Biochemist: The target is an IclR family transcriptional regulator from Actinomycetes: MSTEMSMDAQPGGQESIGRPGVQSVQRAIQLLEVLAAAQSPQTMQSLALKLGCSPSTAHRIAVTLAQGNLLEFNPLTKRYSLGVGITKLAQRRAEQIDLGSVAQPYMDELREQVLETTSLWTRAGDSKICVACSDSTYTIRQYLQIGTRVPMADLSAGSRVLLADEDPESLRALMADWYPEMASDEISDFLSSTASVRSTGLSLLPEENANRVHPDVSTMAAPVFDSSGTIVAALVVAGPVTRFTADAMKRAAGAVLGCARDISTALGAG

The starting nanobody, numbered sequentially along the chain, is: QVQLVESGGGLVQVGGSLRLSCVVSGSVFNLLLMGWYRQAPGKRREMVADINSEGRTRYAGSVKGRFTISRDNAKKTSYLQMNNVKPEDTGVYYCRLLAESVYWGQGTQVTVSS

Modelled complex:
């Protein structure tokens, strides 16, 4: 299986995202990702090195992307950065999805009530993506940007909401892959927590270490439904465990449930 | 594509030291949690140590005080310093990364001889 990606040209595809395509397109995608990850604009030599190709190949790709405004070239420094075309594409994608725009006013109201950072997450494979955020005004707070990707292996409240519809055997397989050391009763507890989301409307994780990536952050979450009754997002409230305690979560529960319901109604759930 | 490449494994005498490295190559969105796992013959894979993006570490009880995990974000590399090694430390050591997904390395053999 893995050798297909490295050696063979693929036939005209209709296949999943993992199949290799035209090499120059793959390199263009990689070049954009290198620049997105970079802390500063990059030279042609740096880009060629990171792509693993000749400077002339990297140059042709970079010039092509710049002609489409996906890169910006500074002729004084001879460096490339992401161009304004990236912003325009991101804008059009956001307009097509509309979930963040629908949710934002409700989330701003929720944040004013609970005073902790609120965020909205959608599932993408085994990860979740932040599509809307209303930041806490506290100096010490959960810090999030739209577009942030986080693996659901973090086992946060938002992840448990997004996994609530997974069948139990599939969820056990995911947990075994993510945490091969985890005991059977821990896995059963996790499955129970995800299964209870539909009945209680909430996932509450006030405890330190419940989030495997950020052990000092507590989270609570509620599902957002579309018109078919499918969970399409998780509404999350997050803050430090020392402030966003179980008692704070109890006080916030009505507001969180109300916000999730209002967003769901706006999406056509009924 | 994201690849995790371990190095530094090999033969080491009881009481000795070894340093493992794991370099992340390819485009990855965030290096959220970097870790090391090990698997002895006939045993389940077990967690050894991990370190999150803020530098907070966690260790298995069997290695606490002897092993140290660290990371270099600029080099996209994690390190496992193994000191005072024991025969029970023998196994294949795997690098793991939590980023936009869960990634595993191919593993590197560590053999502790008396």
């Amino acid at each position: 299986m893995s050798t297909e990606m490295s050696m063979d040209a693929q036939p005209g595809g209709q296949e999943s995202i993992g199949r290799p395509g035209v090499q120059s397109v793959q390199r263009a995608i990689q070049l954009l990702e290198v620049l997105a990850a970079a802390q500063s604009p990059q030279t042609m030599q740096s880009l060629a090195l990171k792509l693993g190709c000749s400077p002339s190949t990297a140059h042709r790709i970079a010039v092509t992307l710049a002609q489409g405004n996906l890169l910006e070239f500074n002729p004084l420094t001879k460096r490339y950065s992401l161009g304004v075309g990236i912003t325009k594409l991101a804008q059009r994608r956001a307009e097509q999805i509309d979930l963040g725009s629908v949710a934002q006013p409700y989330m701003d109201e929720l944040r004013e009530q609970v005073l902790e950072t609120t965020s909205l997450w959608t599932r993408a494979g085994d990860s979740k993506i932040c599509v809307a955020c209303s930041d806490s005004t506290y100096t010490i707070r959960q810090y999030l940007q739209i577009g942030t990707r986080v693996p659901m292996a973090d086992l946060s409240a938002g992840s448990r909401v997004l996994l609530a519809d997974e069948d139990p055997e599939s969820l056990r397989a995911l947990m075994a892959d993510w945490y091969p050391e985890m005991a059977s009763d821990e896995i059963s507890d996790f499955l129970s927590s995800t299964a209870s989301v539909r009945s209680t409307g909430l996932s509450l994780l006030p405890e330190e270490n419940a989030n495997r990536v950020h052990p000092d952050v507590s989270t609570m979450a509620a599902p957002v439904f579309d018109s078919s009754g499918t969970i399409v997002a998780a509404l999350v409230v997050a803050g430090p465990v020392t402030r966003f305690t179980a008692d704070a979560m109890k006080r916030a529960a009505g507001a969180v449930l109300g916000c999730a319901r209002d967003i769901s109604t706006a999406l056509g759930a009924g | 594509q994201v690849q995790l490449v371990e190095s530094g494994g090999g033969l080491v005498q009881v009481g000795g030291s070894l340093r493992l490295s794991c370099v992340v190559s390819g485009s990855v969105f965030n290096l959220l949690l970097m870790g090391w796992y090990r698997q002895a013959p006939g045993k389940r894979r077990e967690m050894v140590a991990d370190i999150n993006s803020e530098g907070r570490t966690r260790y298995a009880g069997s290695v606490k005080g002897r092993f140290t995990i660290s990371r270099d974000n600029a080099k996209k590399t994690s390190y496992l310093q193994m000191n005072n090694v024991k025969p029970e430390d023998t196994g294949v050591y795997y690098c793991r990364l939590l980023a936009e997904s869960v990634y595993w390395g191919q593993g590197t053999q560590v053999t502790v001889s008396s």

Structural biologist: All structures and binding outcomes here are computed predictions, not measurements.

Biochemist: What happens with F29->Y/E54->L?

Structural biologist: In the binder's CDR1, F29 rests against target T148 and R149, while E54 in CDR2 grazes target H214. The mutant gives a predicted gain and becomes the parent sequence. Y29 keeps the R149 contact, and L54 reaches target P215. Leucine plausibly suits that nonpolar ring better than a carboxylate does, though neither change is isolated.

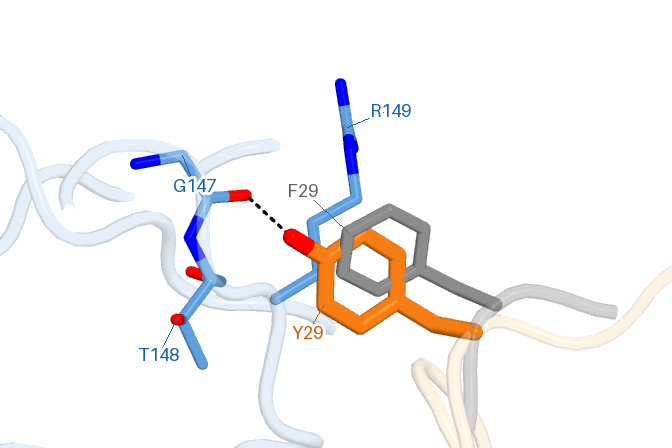
Binder change F29->Y near target G147, T148 and R149, with the old side chain gray, the new one orange and target residues blue. The close-ups each come from a single predicted structure, whose polar contacts are dashed; the description keeps to bonds found in a majority of the models.

Biochemist: And N52->K/R56->Y, both in CDR2?

Structural biologist: N52 lightly touches target R212 and P215, and R56 forms a salt bridge with target D216. Predicted affinity decreases, so the parent sequence stays. K52 hydrogen-bonds to the R212 backbone, but Y56 finds no steady partner. Losing the bridge or putting lysine beside an arginine could be responsible.

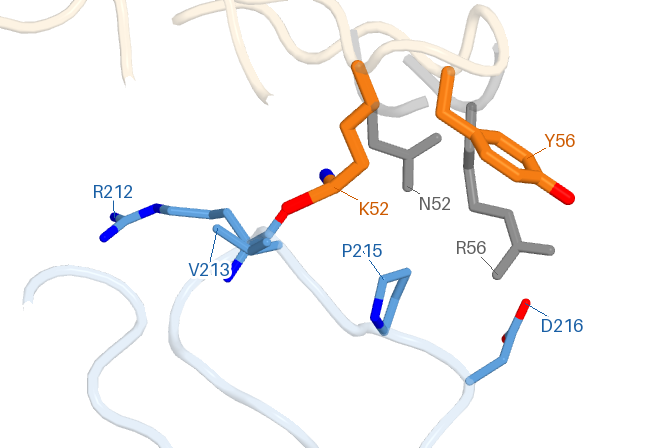
Binder changes N52->K/R56->Y near target R212, V213, P215 and D216.

Biochemist: What about R96->L/L98->F in CDR3?

Structural biologist: R96 donates a hydrogen bond to the backbone of target W178, and L98 lies against target P151. The modelled interaction gets much weaker. F98 spreads across target P151, A153, Y179 and V213, but L96 loses its hold. The extra nonpolar contact may not repay the missing bond, or the ring may be too bulky.

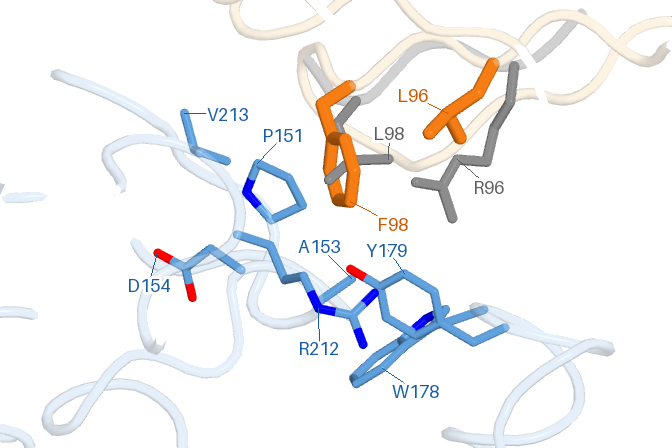
Binder changes R96->L/L98->F near target P151, A153, W178, Y179 and V213.

Biochemist: How does R58->I/S101->A fare?

Structural biologist: R58 in CDR2 lies against target R212 despite their like charges, and S101 in CDR3 skims target D126, S127 and P151. This is a large predicted loss. I58 still meets R212, and A101 remains peripheral. Removing a repulsion might be expected to help, so the contacts don't explain this well.

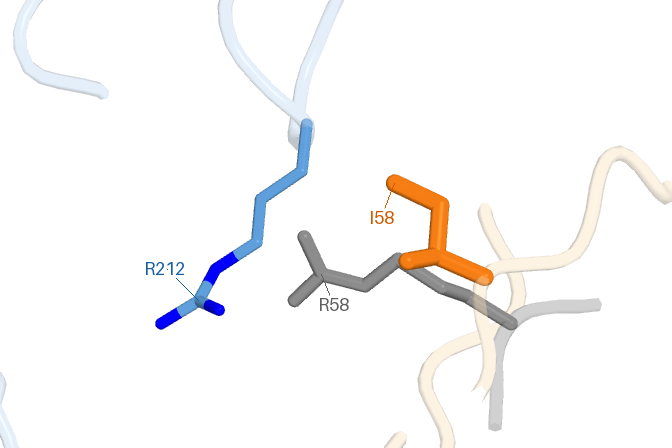
Binder change R58->I beside target R212.

Biochemist: What does S53->D/L98->M do?

Structural biologist: S53 in CDR2 has no steady partner, and L98 touches target P151. The pair is predicted to be beneficial and is carried forward as the parent sequence. D53 hydrogen-bonds to target H214, while M98 covers target P151, A153 and Y179. Binder N52 also bonds to the target's V213 backbone, and binder R56 adds a salt bridge to target E208. Both the new polar partner and the flexible nonpolar chain could contribute.

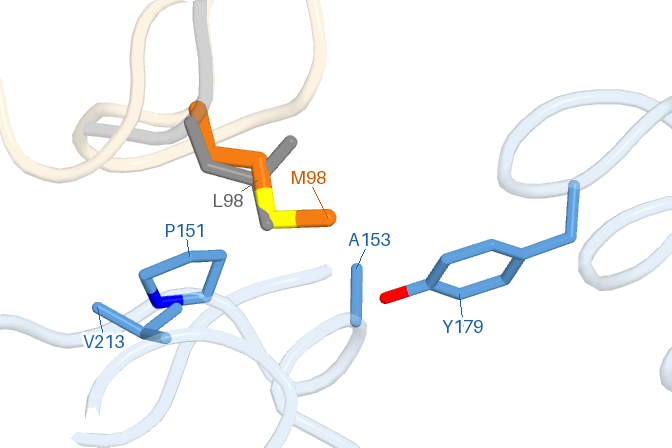
Binder change L98->M near target P151, A153, Y179 and V213.

Biochemist: And L32->A alone?

Structural biologist: L32 in CDR1 sits on target V150 and P151. Predicted affinity is essentially unchanged, and the parent sequence stands. A32 retains only P151, suggesting that the V150 contact is dispensable, or is offset by a new hydrogen bond from binder S101 to target D126.

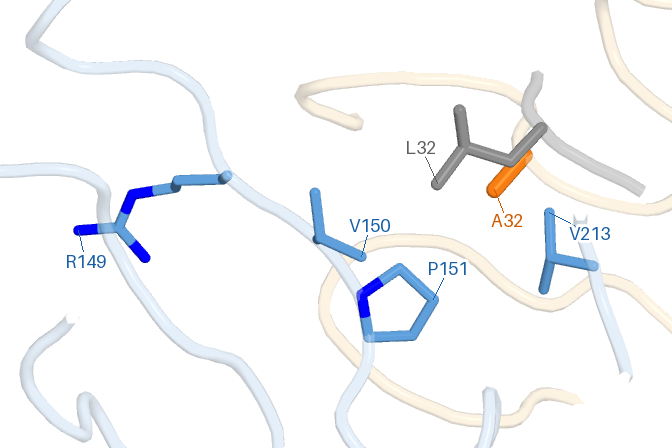
Binder change L32->A near target R149, V150 and P151.

Biochemist: What comes of L54->W/R56->V?

Structural biologist: L54 now brushes target H214, while R56 pairs with target E208 and D216 and leans on P215. The mutant is predicted to be neutral and isn't kept. W54 lies against target H214 and V217, whereas V56 hardly reaches P215. The larger ring may compensate for the lost salt bridges, or they may matter little.

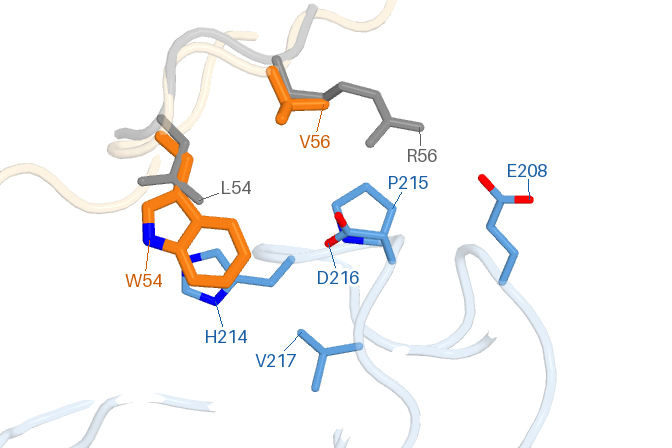
Binder changes L54->W/R56->V near target E208, H214, P215, D216 and V217.

Biochemist: How about V102->N?

Structural biologist: V102 in CDR3 rests on target W178. The change is predicted to be deleterious. N102 still touches W178, so the likely cause is chemical: a polar amide is a poorer partner for the indole ring than valine's methyl groups.

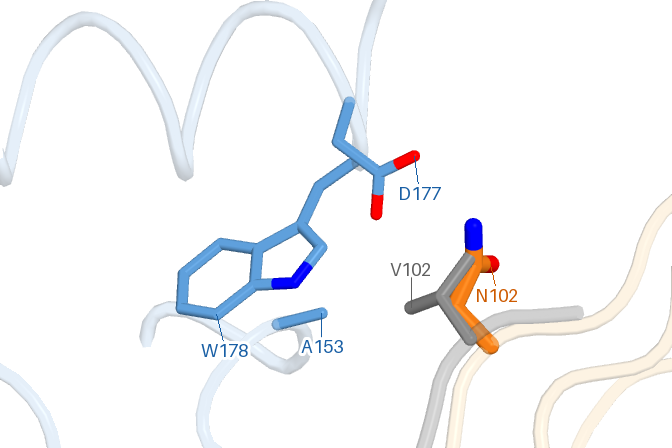
Binder change V102->N near target A153, D177 and W178.

Biochemist: What is the outcome of Y29->K/N52->I?

Structural biologist: Y29 lies along target R149, and N52 bonds to the backbone of target V213. Predicted affinity decreases sharply. K29 has no stable contact, I52 only grazes V213, and binder D53 loses its bond to target H214. Isoleucine's side chain cannot hydrogen-bond, which may unsettle CDR2, but lysine near R149 could also hurt.

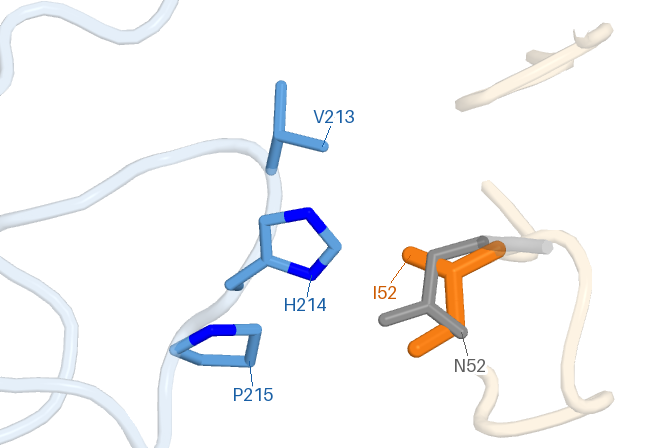
Binder change N52->I near target V213, H214 and P215.

Biochemist: And L33->S/R96->Q?

Structural biologist: L33 in CDR1 just reaches target R212, and R96 holds the target's W178 backbone. The modelled interaction gets far weaker. S33 makes no lasting contact, Q96 only skims target W178 and Y179, and binder W104 loses its bond to the target's D177 backbone. Glutamine may be too short to replace arginine, though shrinking L33 could also disturb the binder's own packing.

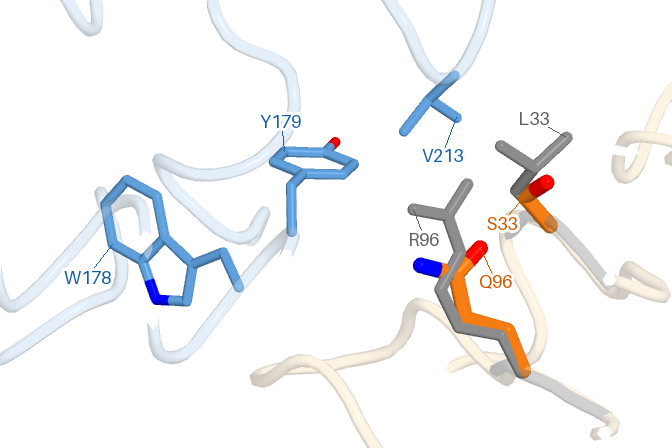
Binder changes L33->S/R96->Q near target W178, Y179 and V213, with the old binder overlaid on the new pose.

Biochemist: What happens with M98->E?

Structural biologist: M98 covers target P151, A153 and Y179. The result is a large predicted loss. E98 keeps P151 and even hydrogen-bonds to Y179, but burying a charge on this mostly nonpolar patch probably costs more than the bond returns.

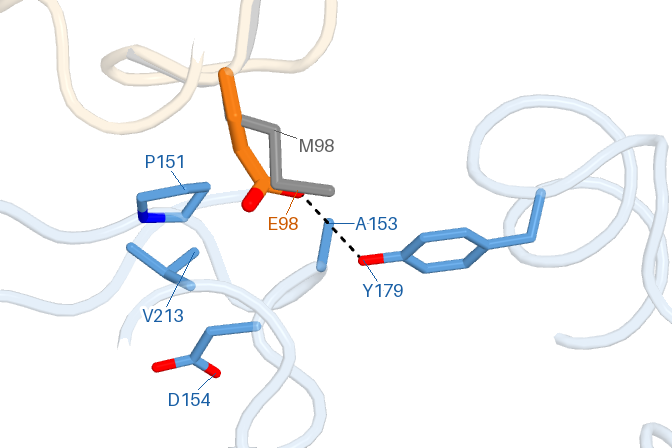
Binder change M98->E near target P151, A153, D154, Y179 and V213.

Biochemist: What about Y29->V?

Structural biologist: Y29 leans on target R149. The modelled interaction is about as strong as before, and the parent sequence stays. V29 makes no steady contact, so the ring's contribution seems small.

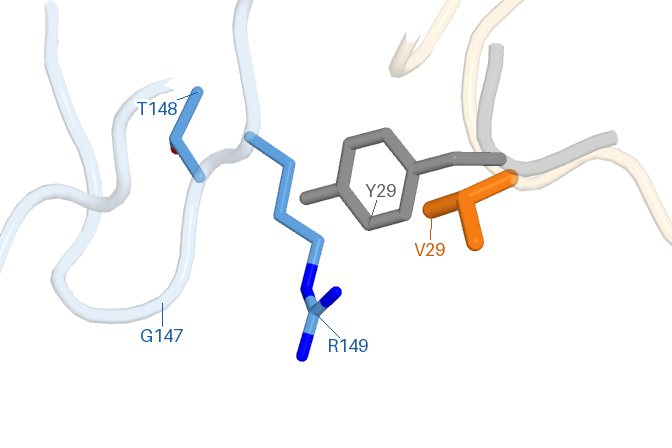
Binder change Y29->V near target G147, T148 and R149.

Biochemist: And R96->K?

Structural biologist: R96 hydrogen-bonds to the target's W178 backbone. Predicted affinity increases, making this the parent sequence. K96 preserves the bond, and binder M98 now also reaches target V213. Lysine's slimmer tip may let its neighbours settle better while still offering a charged donor.

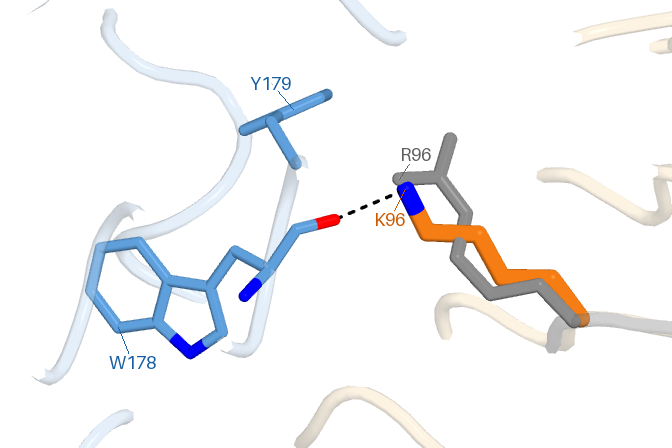
Binder change R96->K near target W178 and Y179.

Biochemist: How does R58->W/M98->F do?

Structural biologist: In this parent sequence, R58 bonds to the backbone of target R212, and M98 touches target P151, A153 and V213. The pair is predicted to be strongly deleterious. W58 lies on target R212 and P215 without that bond, and F98 adds target Y179, while binder D53 and L54 both lose target H214. Either rigid ring may be displacing CDR2.

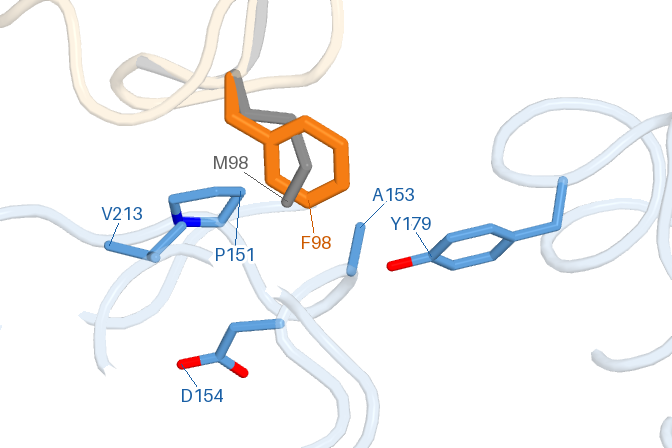
Binder change M98->F near target P151, A153, Y179 and V213, with the old binder overlaid on the new pose.

Biochemist: What does Y29->H/L32->F do?

Structural biologist: Y29 contacts target R149, and L32 contacts target V150 and P151. There is no clear predicted gain or loss, so it isn't adopted. F32 keeps both partners, H29 has none, and binder N30 loses its bond to the R149 backbone. This edge of the interface appears tolerant.

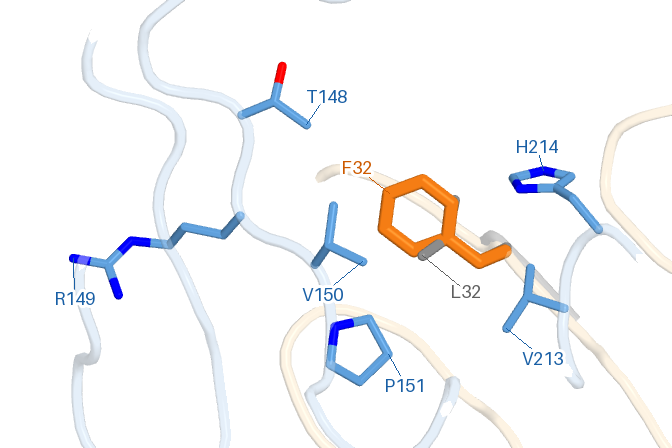
Binder change L32->F near target R149, V150, P151 and V213.

Biochemist: And L33->Q/K96->W?

Structural biologist: L33 brushes target R212, and K96 bonds to the target's W178 backbone. Predicted affinity decreases greatly. The model cannot place this mutant reliably, so its contacts are unknown. Tryptophan may not fit where lysine does, but the changes can't be separated.

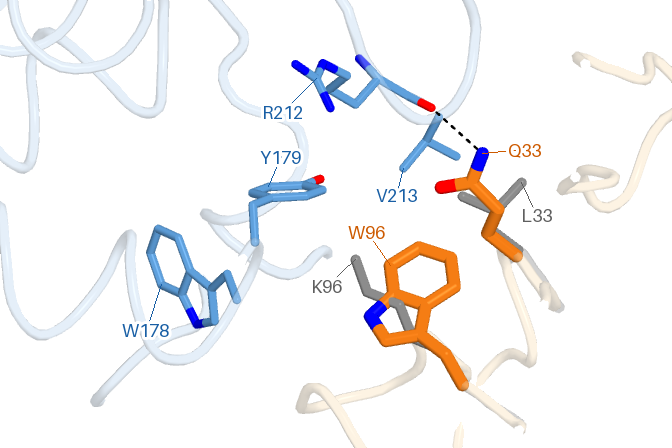
Binder changes L33->Q/K96->W near target W178, Y179, R212 and V213.

Biochemist: What about E100->S?

Structural biologist: E100 in CDR3 makes glancing contacts with target D126, S127 and R149 through P151. The change is predicted to be neutral and isn't retained. S100 still skims S127 and P151, suggesting that this position contributes little.

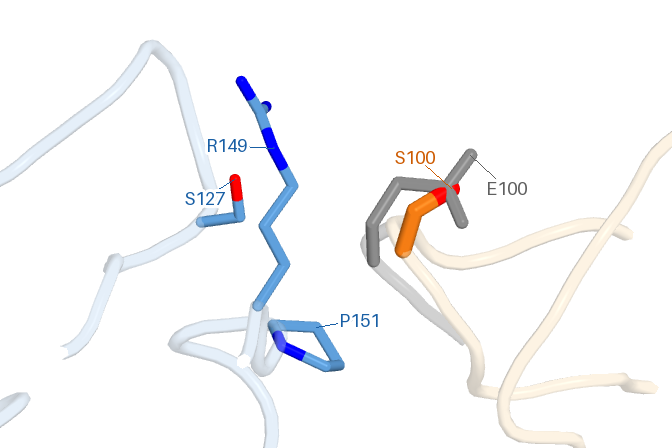
Binder change E100->S near target S127, R149 and P151.

Biochemist: Which design is best overall?

Structural biologist: The one carrying F29->Y/S53->D/E54->L/R96->K/L98->M, with a large predicted gain over the start and a confidently modelled interface: QVQLVESGGGLVQVGGSLRLSCVVSGSVYNLLLMGWYRQAPGKRREMVADINDLGRTRYAGSVKGRFTISRDNAKKTSYLQMNNVKPEDTGVYYCKLMAESVYWGQGTQVTVSS

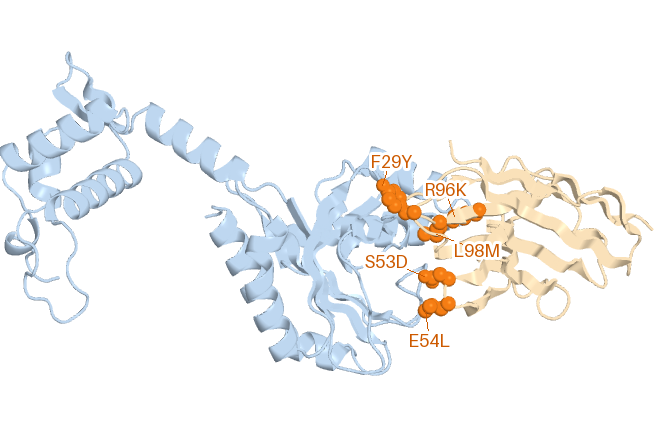
The final complex, with the target pale blue, the binder pale orange and side chains that differ from the start as orange spheres.

Biochemist: So what does this target want from a binder?

Structural biologist: The predictions favor a long, positively charged donor at binder position 96 for the target's W178 backbone, with lysine ahead of arginine. They favor flexible, nonpolar methionine at 98 over target P151, A153 and V213, and nonpolar valine at 102 against W178. Binder framework residues Y37, R45 and W104 sit against target D177, P180 and E181, though they are never varied.

In CDR2, the favored set is N52, D53 and R58, hydrogen-bonding to the target's R212 to H214 stretch, with a nonpolar residue at 54. That evidence comes from paired changes, so individual roles are less certain. Binder positions 29, 32 and 100 tolerate variety.

The clearest things to avoid are a negative charge at 98 and a polar amide at 102. Phenylalanine at 98, uncharged residues at 96 and replacements of L33, N52 or R58 also accompany predicted losses, always alongside another change. Extra contact alone doesn't ensure a predicted gain, especially when hydrogen bonds to the target's backbone are given up.